Scientist: The target is a PemK/MazF family toxin from a type II toxin-antitoxin system of a Patescibacteria bacterium. The site is a surface of strands and loops mixing hydrophobic and charged side chains.

Target sequence: MQNKNIHSSDIWLVSSDPSVGREYVGVRPAVVIQQEFLPEVGGLYTVMLMGSYKQKRWKHDVLVQTSEVNHLRKPTLVKVQHIQSYDVSRFIRKIGMLEDQWFLLIQEYLRSHFGL

Starting minibinder, 63 residues: SREEKLSKLSPEERRIVRIVLAVVDNGGDEETLEHISYLPGIQILPDYSVLFRSKKGEIFIFN

Predicted starting complex, target first:
């Protein structure tokens, strides 16, 4: 798997299936929540998984509206409790970038969640 | 055959199409099927065949 230019606030389509030996059962958007200090090639990137606006919304989830920046085709939830660290190989394709107005809400949740 | 068609694609295109075929073949749920539409050149047809338009403009249909 080639090294990709994965940056904080990027929205990527990811393979969310943890199973080894099963090909890509789960595929969904995810927002990169770690800072720009990226790991070396083949490192792990921390994301919050995203889901359909039709899913049950936990009160701190962020409902992201579509825009020319994020390139989402429908309103999409950031599932703020669904934090994963994924190898570069799980990143399929960049969709867009999450705007600061939504990203700041995610950061505020994380700060509160971790007591920082 | 699928493999014959796949062999005509670039490695990255082949990877993308294999991901989509795996989702479709395993009866991917509604959300996953919606999400794979973000992949370039991919269209899921009503019969769940996969249409792929390559960067060269060639169209492939995978049944």
């Amino acid at each position: 798997m080639q090294n990709k230019n994965i940056h904080s606030s990027d929205i990527w389509l990811v393979s969310s299936d943890p199973s080894v030996g099963r090909e890509y059962v789960g595929v969904r958007p995810a927002v990169v929540i770690q800072q720009e200090f990226l790991p070396e090639v083949g490192g792990l990137y921390t994301v919050m998984l995203m889901g359909s606006y039709k899913q049950k919304r936990w009160k701190h989830d962020v409902l992201v509206q579509t825009s020319e920046v994020n390139h989402l085709r429908k309103p999409t939830l950031v599932k703020v409790q669904h934090i994963q660290s994924y190898d570069v190989s799980r990143f399929i394709r960049k969709i867009g970038m999450l705007e600061d107005q939504w990203f700041l809400l995610i950061q505020e949740y994380l700060r509160s969640h971790f007591g920082l | 055959s699928r493999e014959e068609k796949l062999s005509k694609l670039s490695p990255e295109e082949r990877r993308i199409v294999r991901i989509v075929l795996a989702v479709v073949d395993n009866g991917g749920d509604e959300e996953t099927l919606e999400h794979i539409s973000y992949l370039p050149g991919i269209q899921i047809l009503p019969d769940y065949s996969v249409l792929f338009r390559s960067k060269k403009g060639e169209i492939f249909i995978f049944n």

Colleague: All the structures and binding effects we discuss are computed predictions, not laboratory measurements. Each mutant is compared with its parent, the best binder design so far.

Scientist: What does isoleucine in place of Val23, in helix 2, do?

Colleague: Predicted affinity rises, and this becomes the parent. Valine only grazes target Tyr24 and Val27, whereas isoleucine packs against Val25 and Val27. Its extra carbon may improve the hydrophobic fit, although binder Thr32 and Ile36 lose contact with target Val27.

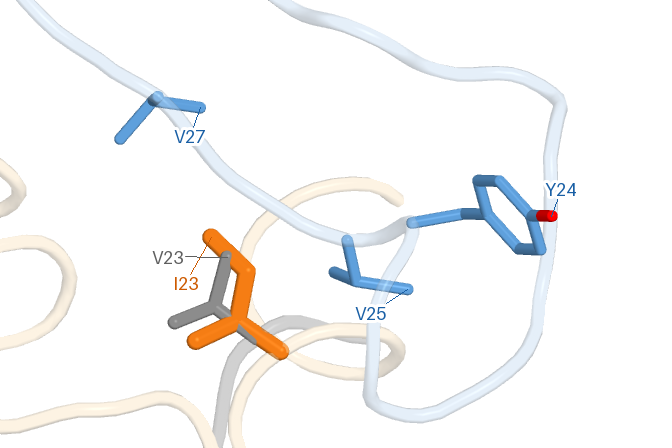
Isoleucine in place of Val23 near target Tyr24, Val25 and Val27, with the old side chain gray, the new orange and target residues blue. In every panel, a dashed line is a polar contact in that particular model; the text goes by what most predictions agree on, which may be fewer bonds.

Scientist: And serine in place of Tyr38, with valine in place of Leu39?

Colleague: Predicted affinity falls sharply, and no reliable binding arrangement emerges. In the parent, helix 3's Tyr38 rests against target Leu13, Leu72, Arg73 and Ile95 and hydrogen-bonds to Arg73's backbone. Binder Leu39, in the following loop, also meets Leu13. Shrinking both probably removes too much packing.

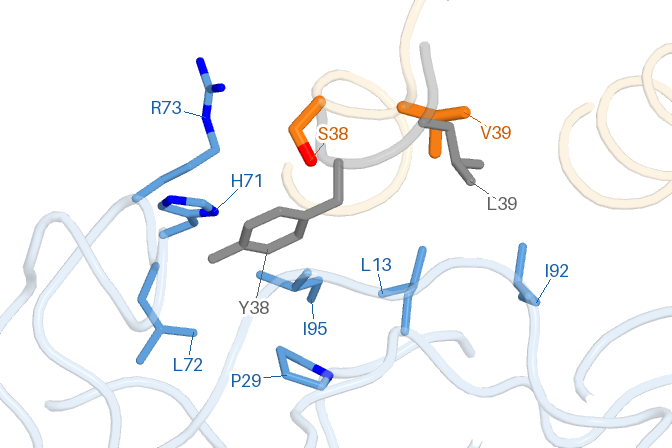
Serine and valine in place of Tyr38 and Leu39, overlaid on the parent's pose near target Leu13 and Arg73.

Scientist: Valine in place of Arg15, with leucine in place of Tyr38?

Colleague: It is a far poorer predicted binder that cannot be confidently placed. Valine cannot reproduce the hydrogen bonds from helix 2's Arg15 to the target backbone at Ser89 and Phe91, and leucine lacks tyrosine's ring and hydroxyl. Either loss could matter.

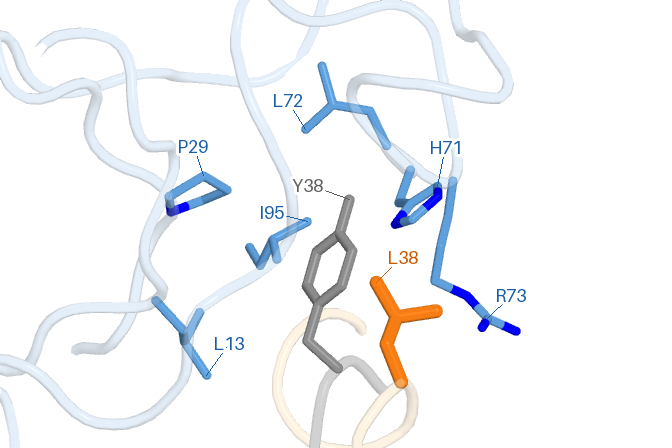
Leucine in place of Tyr38, overlaid on the parent's pose near target Leu72 and Arg73.

Scientist: What about isoleucine in place of Arg15 and alanine in place of Pro40?

Colleague: Predicted affinity falls steeply, leaving the pose uncertain. Isoleucine's side chain cannot hydrogen-bond, and alanine may loosen the loop where proline leans on target Arg93.

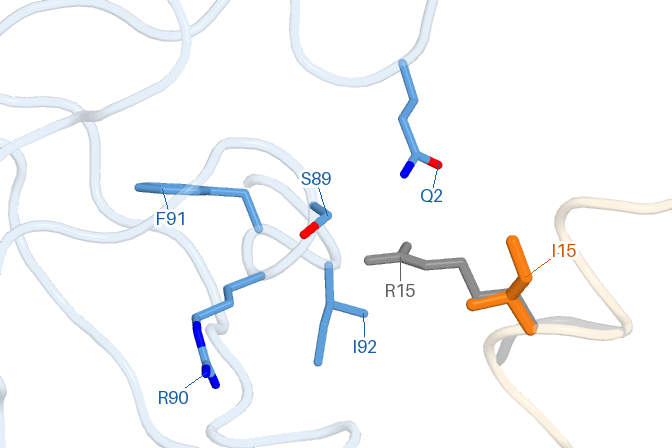
Isoleucine in place of Arg15, overlaid on the parent's pose near target Ser89 and Phe91.

Scientist: Glutamine in place of Glu34, plus valine in place of Pro40?

Colleague: This mutant is a much poorer predicted binder, without a dependable pose. Neutral glutamine cannot keep helix 3's salt bridge to target Lys74, but the proline against target Arg93 goes too, so the causes are inseparable.

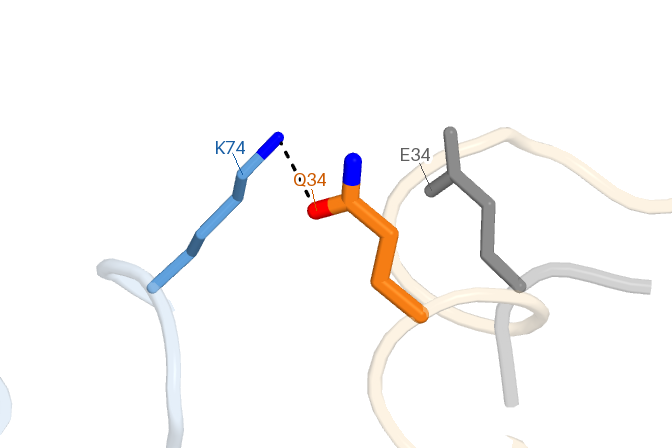
Glutamine in place of Glu34, beside target Lys74.

Scientist: Arginine in place of Gly27, with valine in place of Leu39?

Colleague: Predicted affinity falls. Loop position 27 makes no lasting target contact either way, while the shorter valine scarcely reaches target Leu13. That lost packing may be the cost, despite binder Ile16 gaining contact with target Ile92.

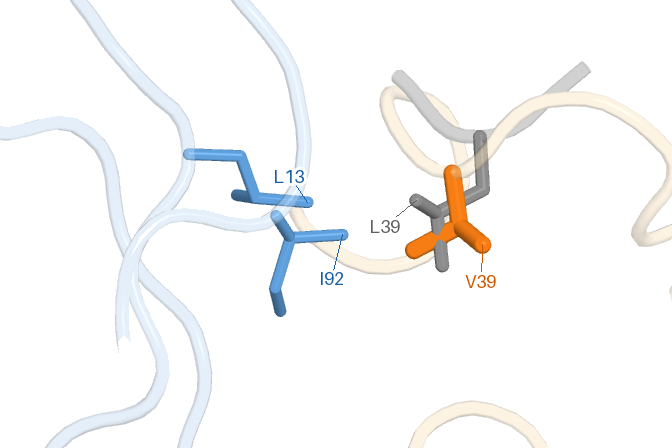
Valine in place of Leu39, near target Leu13 and Ile92.

Scientist: How does aspartate in place of Asn26 fare?

Colleague: It is a far poorer predicted binder. This helix 2 asparagine has no stable target contact, and aspartate only brushes target Arg22, Tyr24 and Val25. Those contacts don't explain the drop, though repulsion from nearby target Glu23 might.

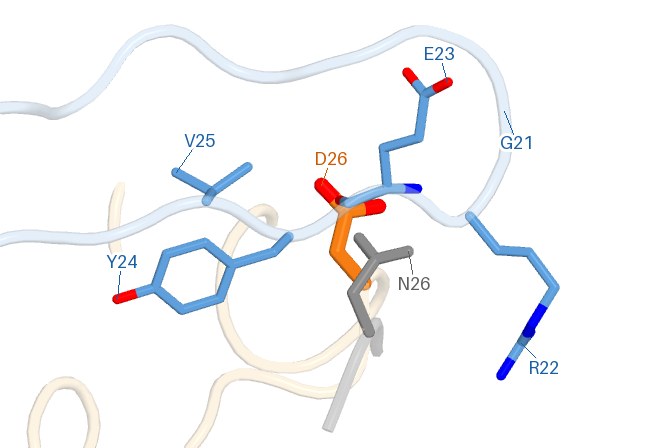
Aspartate in place of Asn26, near target Arg22, Glu23 and Tyr24.

Scientist: Asparagine in place of Tyr38 and alanine in place of Leu39?

Colleague: Predicted affinity falls greatly, with no convincing placement. Both replacements seem too small to cover the hydrophobic patch around target Leu13.

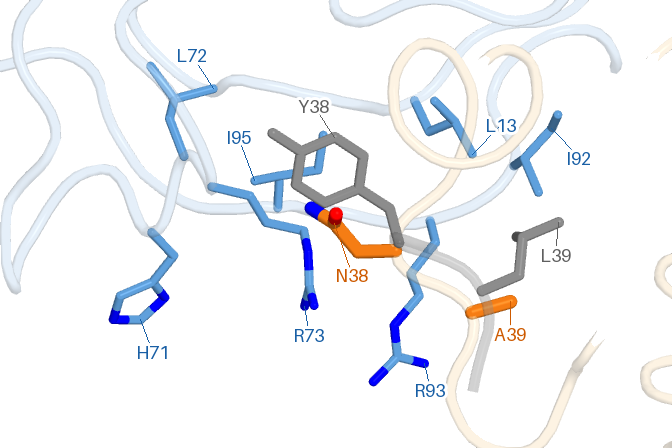
Asparagine and alanine in place of Tyr38 and Leu39, overlaid on the parent's pose near target Leu13 and Ile95.

Scientist: And alanine in place of Tyr38, alone?

Colleague: That gives a much poorer predicted binder, again with an unresolved pose. Removing tyrosine's packing and its hydrogen bond to target Arg73 is enough by itself, suggesting that this residue is an anchor.

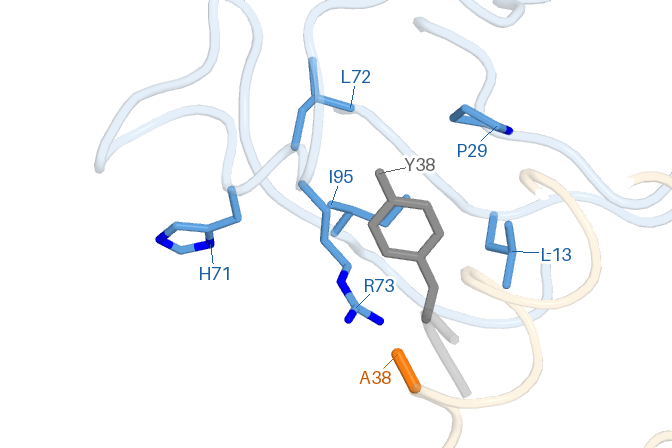
Alanine in place of Tyr38, near target Leu13, Arg73 and Ile95.

Scientist: What about arginine in place of Ala22, with tryptophan in place of His35?

Colleague: Predicted affinity rises, and both carry forward. In helix 2, alanine skims target Val25, whereas arginine reaches Tyr24 and forms a salt bridge with Glu23. In helix 3, tryptophan gives up histidine's hydrogen bond and packing with target Val27, keeps Arg28 and Pro29, and adds Gly51 and Thr76. Charge pairing, the broader ring or both could be responsible.

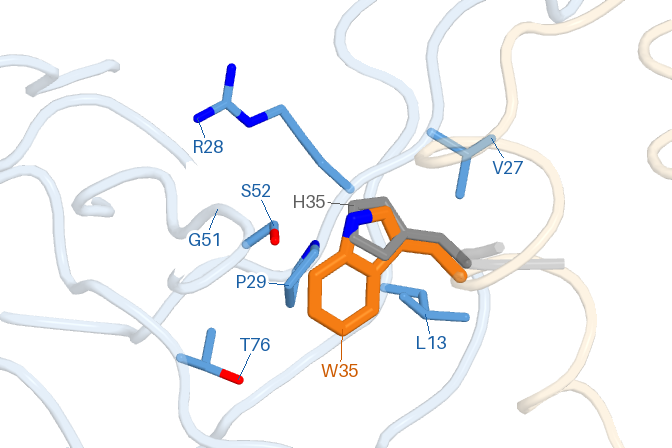
Tryptophan in place of His35, near target Arg28, Pro29, Gly51 and Thr76.

Scientist: Now valine in place of Ile23?

Colleague: It is a better predicted binder and the new parent. The restored valine keeps target Val25 but loses Val27, and binder Ile19 leaves target Tyr24. These losses don't explain the gain; the preferred size here may depend on the substitutions at 22 and 35.

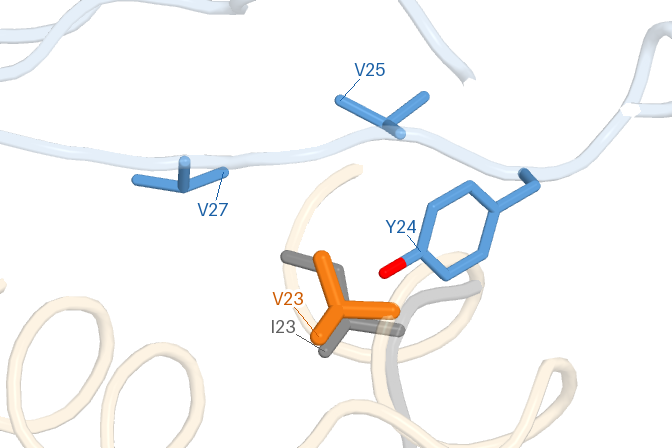
Valine in place of Ile23, near target Val25 and Val27.

Scientist: Glutamine in place of Asn26?

Colleague: Predicted affinity is essentially unchanged, so the parent stays. Asparagine now lies against target Tyr24, and glutamine, a longer neutral amide, does likewise.

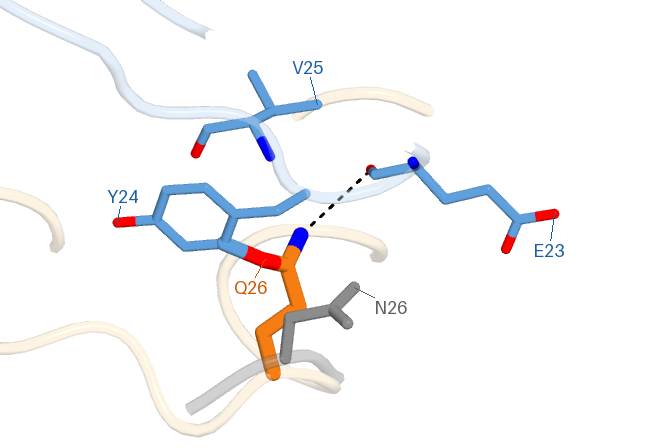
Glutamine in place of Asn26, beside target Tyr24.

Scientist: Lysine in place of Glu31, with asparagine in place of Tyr38?

Colleague: Predicted affinity falls sharply, and the binder has no trustworthy position. The parent's Glu31, in helix 3, hydrogen-bonds to target Gln55 and the Ser52 backbone. Lysine could disrupt that, but losing the tyrosine may suffice.

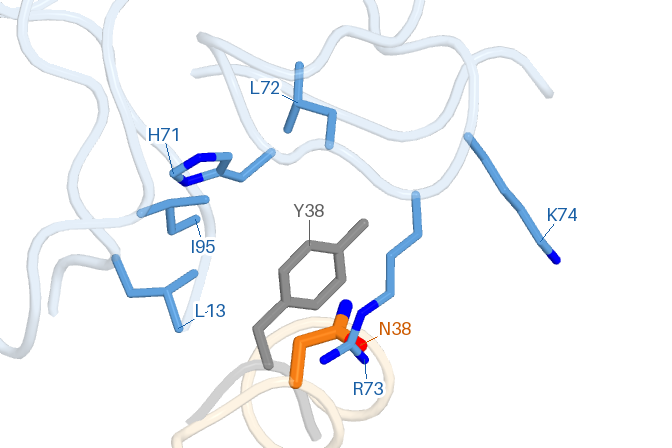
Asparagine in place of Tyr38, overlaid on the parent's pose near target Arg73 and Ile95.

Scientist: What does methionine in place of Leu39 do?

Colleague: The mutant is a poorer predicted binder. Leucine in this parent touches target Leu13, Ile92 and Arg93, and methionine loses Arg93. A branched side chain probably fits better than a flexible, linear one.

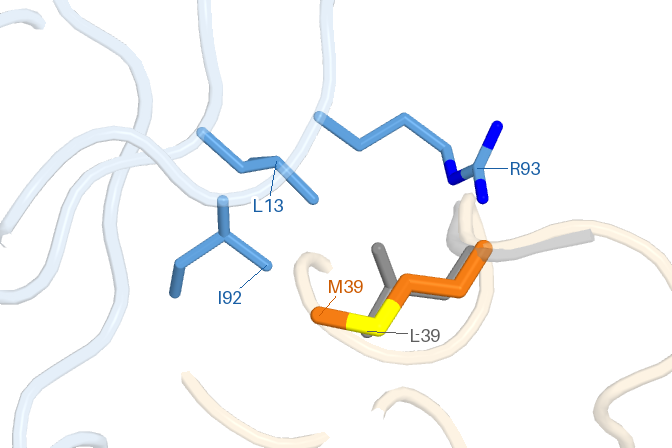
Methionine in place of Leu39, near target Leu13, Ile92 and Arg93.

Scientist: Serine in place of both Arg22 and Thr32?

Colleague: Predicted affinity falls. Binder Ser22 keeps target Val25 but loses Glu23, while position 32 in helix 3 only grazes the target either way. Binder Trp35 also trades target Gly51 for Leu72. Losing arginine's reach and charge is a plausible cause, though not isolated here.

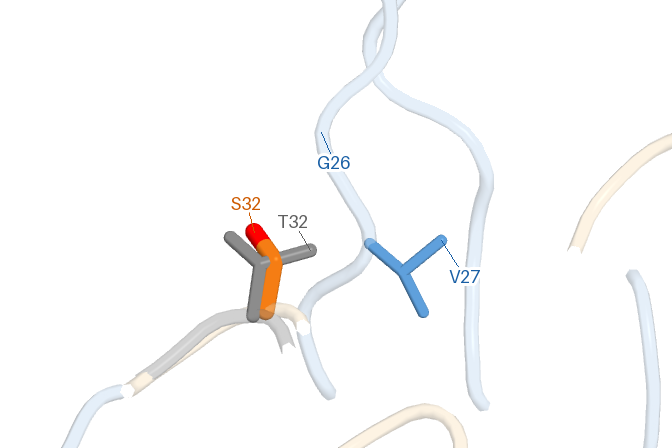
Serine in place of Thr32, near target Gly26 and Val27.

Scientist: Arginine in place of Ile36, with tryptophan in place of Pro40?

Colleague: It is a far poorer predicted binder, with no clear docking. Arginine puts charge where helix 3 meets hydrophobic target Val27, and tryptophan adds bulk where proline meets target Arg93. Either could spoil the fit.

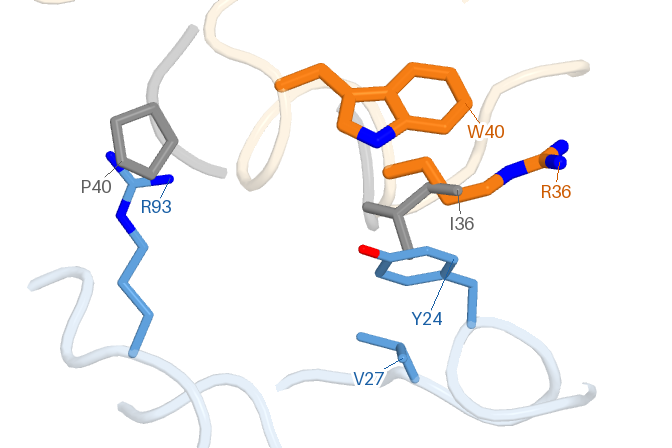
Arginine and tryptophan in place of Ile36 and Pro40, near target Val27 and Arg93.

Scientist: And phenylalanine in place of Arg22?

Colleague: Predicted affinity falls steeply. The ring retains target Glu23 and Val25 and adds Tyr24, while target Arg28 leaves binder Trp35 for Asp29 and Glu31. Losing positive charge beside the acidic Glu23 may contribute, but the contacts don't explain so large a fall.

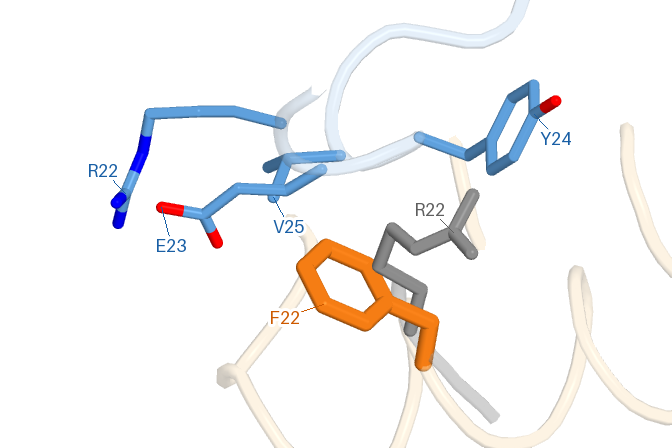
Phenylalanine in place of binder Arg22, near target Glu23, Tyr24 and Val25.

Scientist: Glutamate in place of Gly41, with arginine in place of Gln43?

Colleague: Predicted affinity rises, making this the parent. Glycine has no steady partner, but Glu41 forms a salt bridge from the loop to target Arg93, which binder Pro40 releases. Binder Arg15 shifts its hydrogen bonding from the backbone of target Ile92 to Ser89 and Phe91. Strand position 43 stays out of contact, so the bridge is the likelier, though unproven, cause.

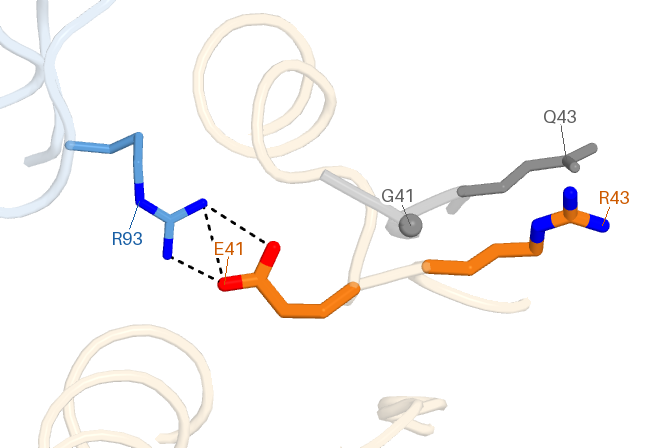
Glutamate and arginine in place of Gly41 and Gln43, with target Arg93.

Scientist: Methionine in place of Arg15 and tryptophan in place of Glu41?

Colleague: That is a poorer predicted binder. Methionine merely brushes target Ser89, without arginine's hydrogen bonds, and tryptophan lies against target Arg93 without the salt bridge. Binder Ile19 also loses target Ile92. The new packing apparently cannot make up for these losses.

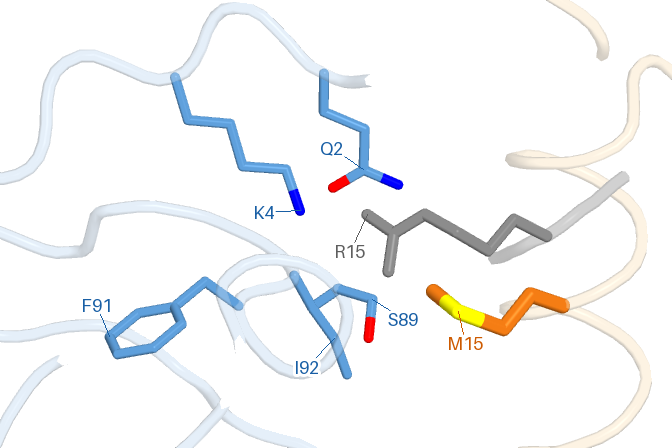
Methionine in place of Arg15, near target Ser89 and Phe91.

Scientist: Which design is best overall?

Colleague: The one carrying Arg22, Trp35, Glu41 and Arg43, with Val23 restored. It is a far better predicted binder than the start, with a confidently modelled interface.

Final sequence: SREEKLSKLSPEERRIVRIVLRVVDNGGDEETLEWISYLPEIRILPDYSVLFRSKKGEIFIFN

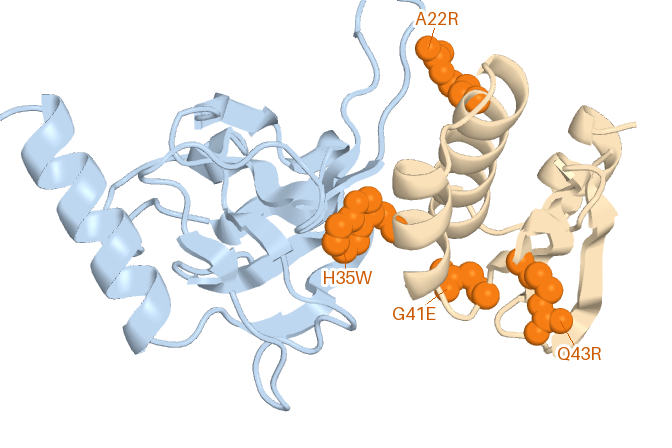
The final complex, with the target pale blue, the binder pale orange and side chains differing from the start as orange spheres.

Scientist: So what does this target want from a binder?

Colleague: The predictions favor a hydrophobic center: Tyr38 against target Arg73 and Ile95, Leu39 against target Leu13, Ile92 and Arg93, and a broad ring at 35 over target Pro29. Aliphatic side chains at binder positions 19, 23 and 36 extend that packing.

Around it, they favor complementary polar groups. Binder Arg15 and Glu31 hydrogen-bond to the target backbone, while binder Arg22, Glu34 and Glu41 pair with target Asp17, Lys74 and Arg93, respectively, in the final model. Several of these preferences rest on paired substitutions.

The clearest things to avoid are removing Tyr38, or placing phenylalanine at 22, aspartate at 26 or methionine at 39. Every mutant replacing Pro40 also fares badly in the predictions, though always alongside another substitution.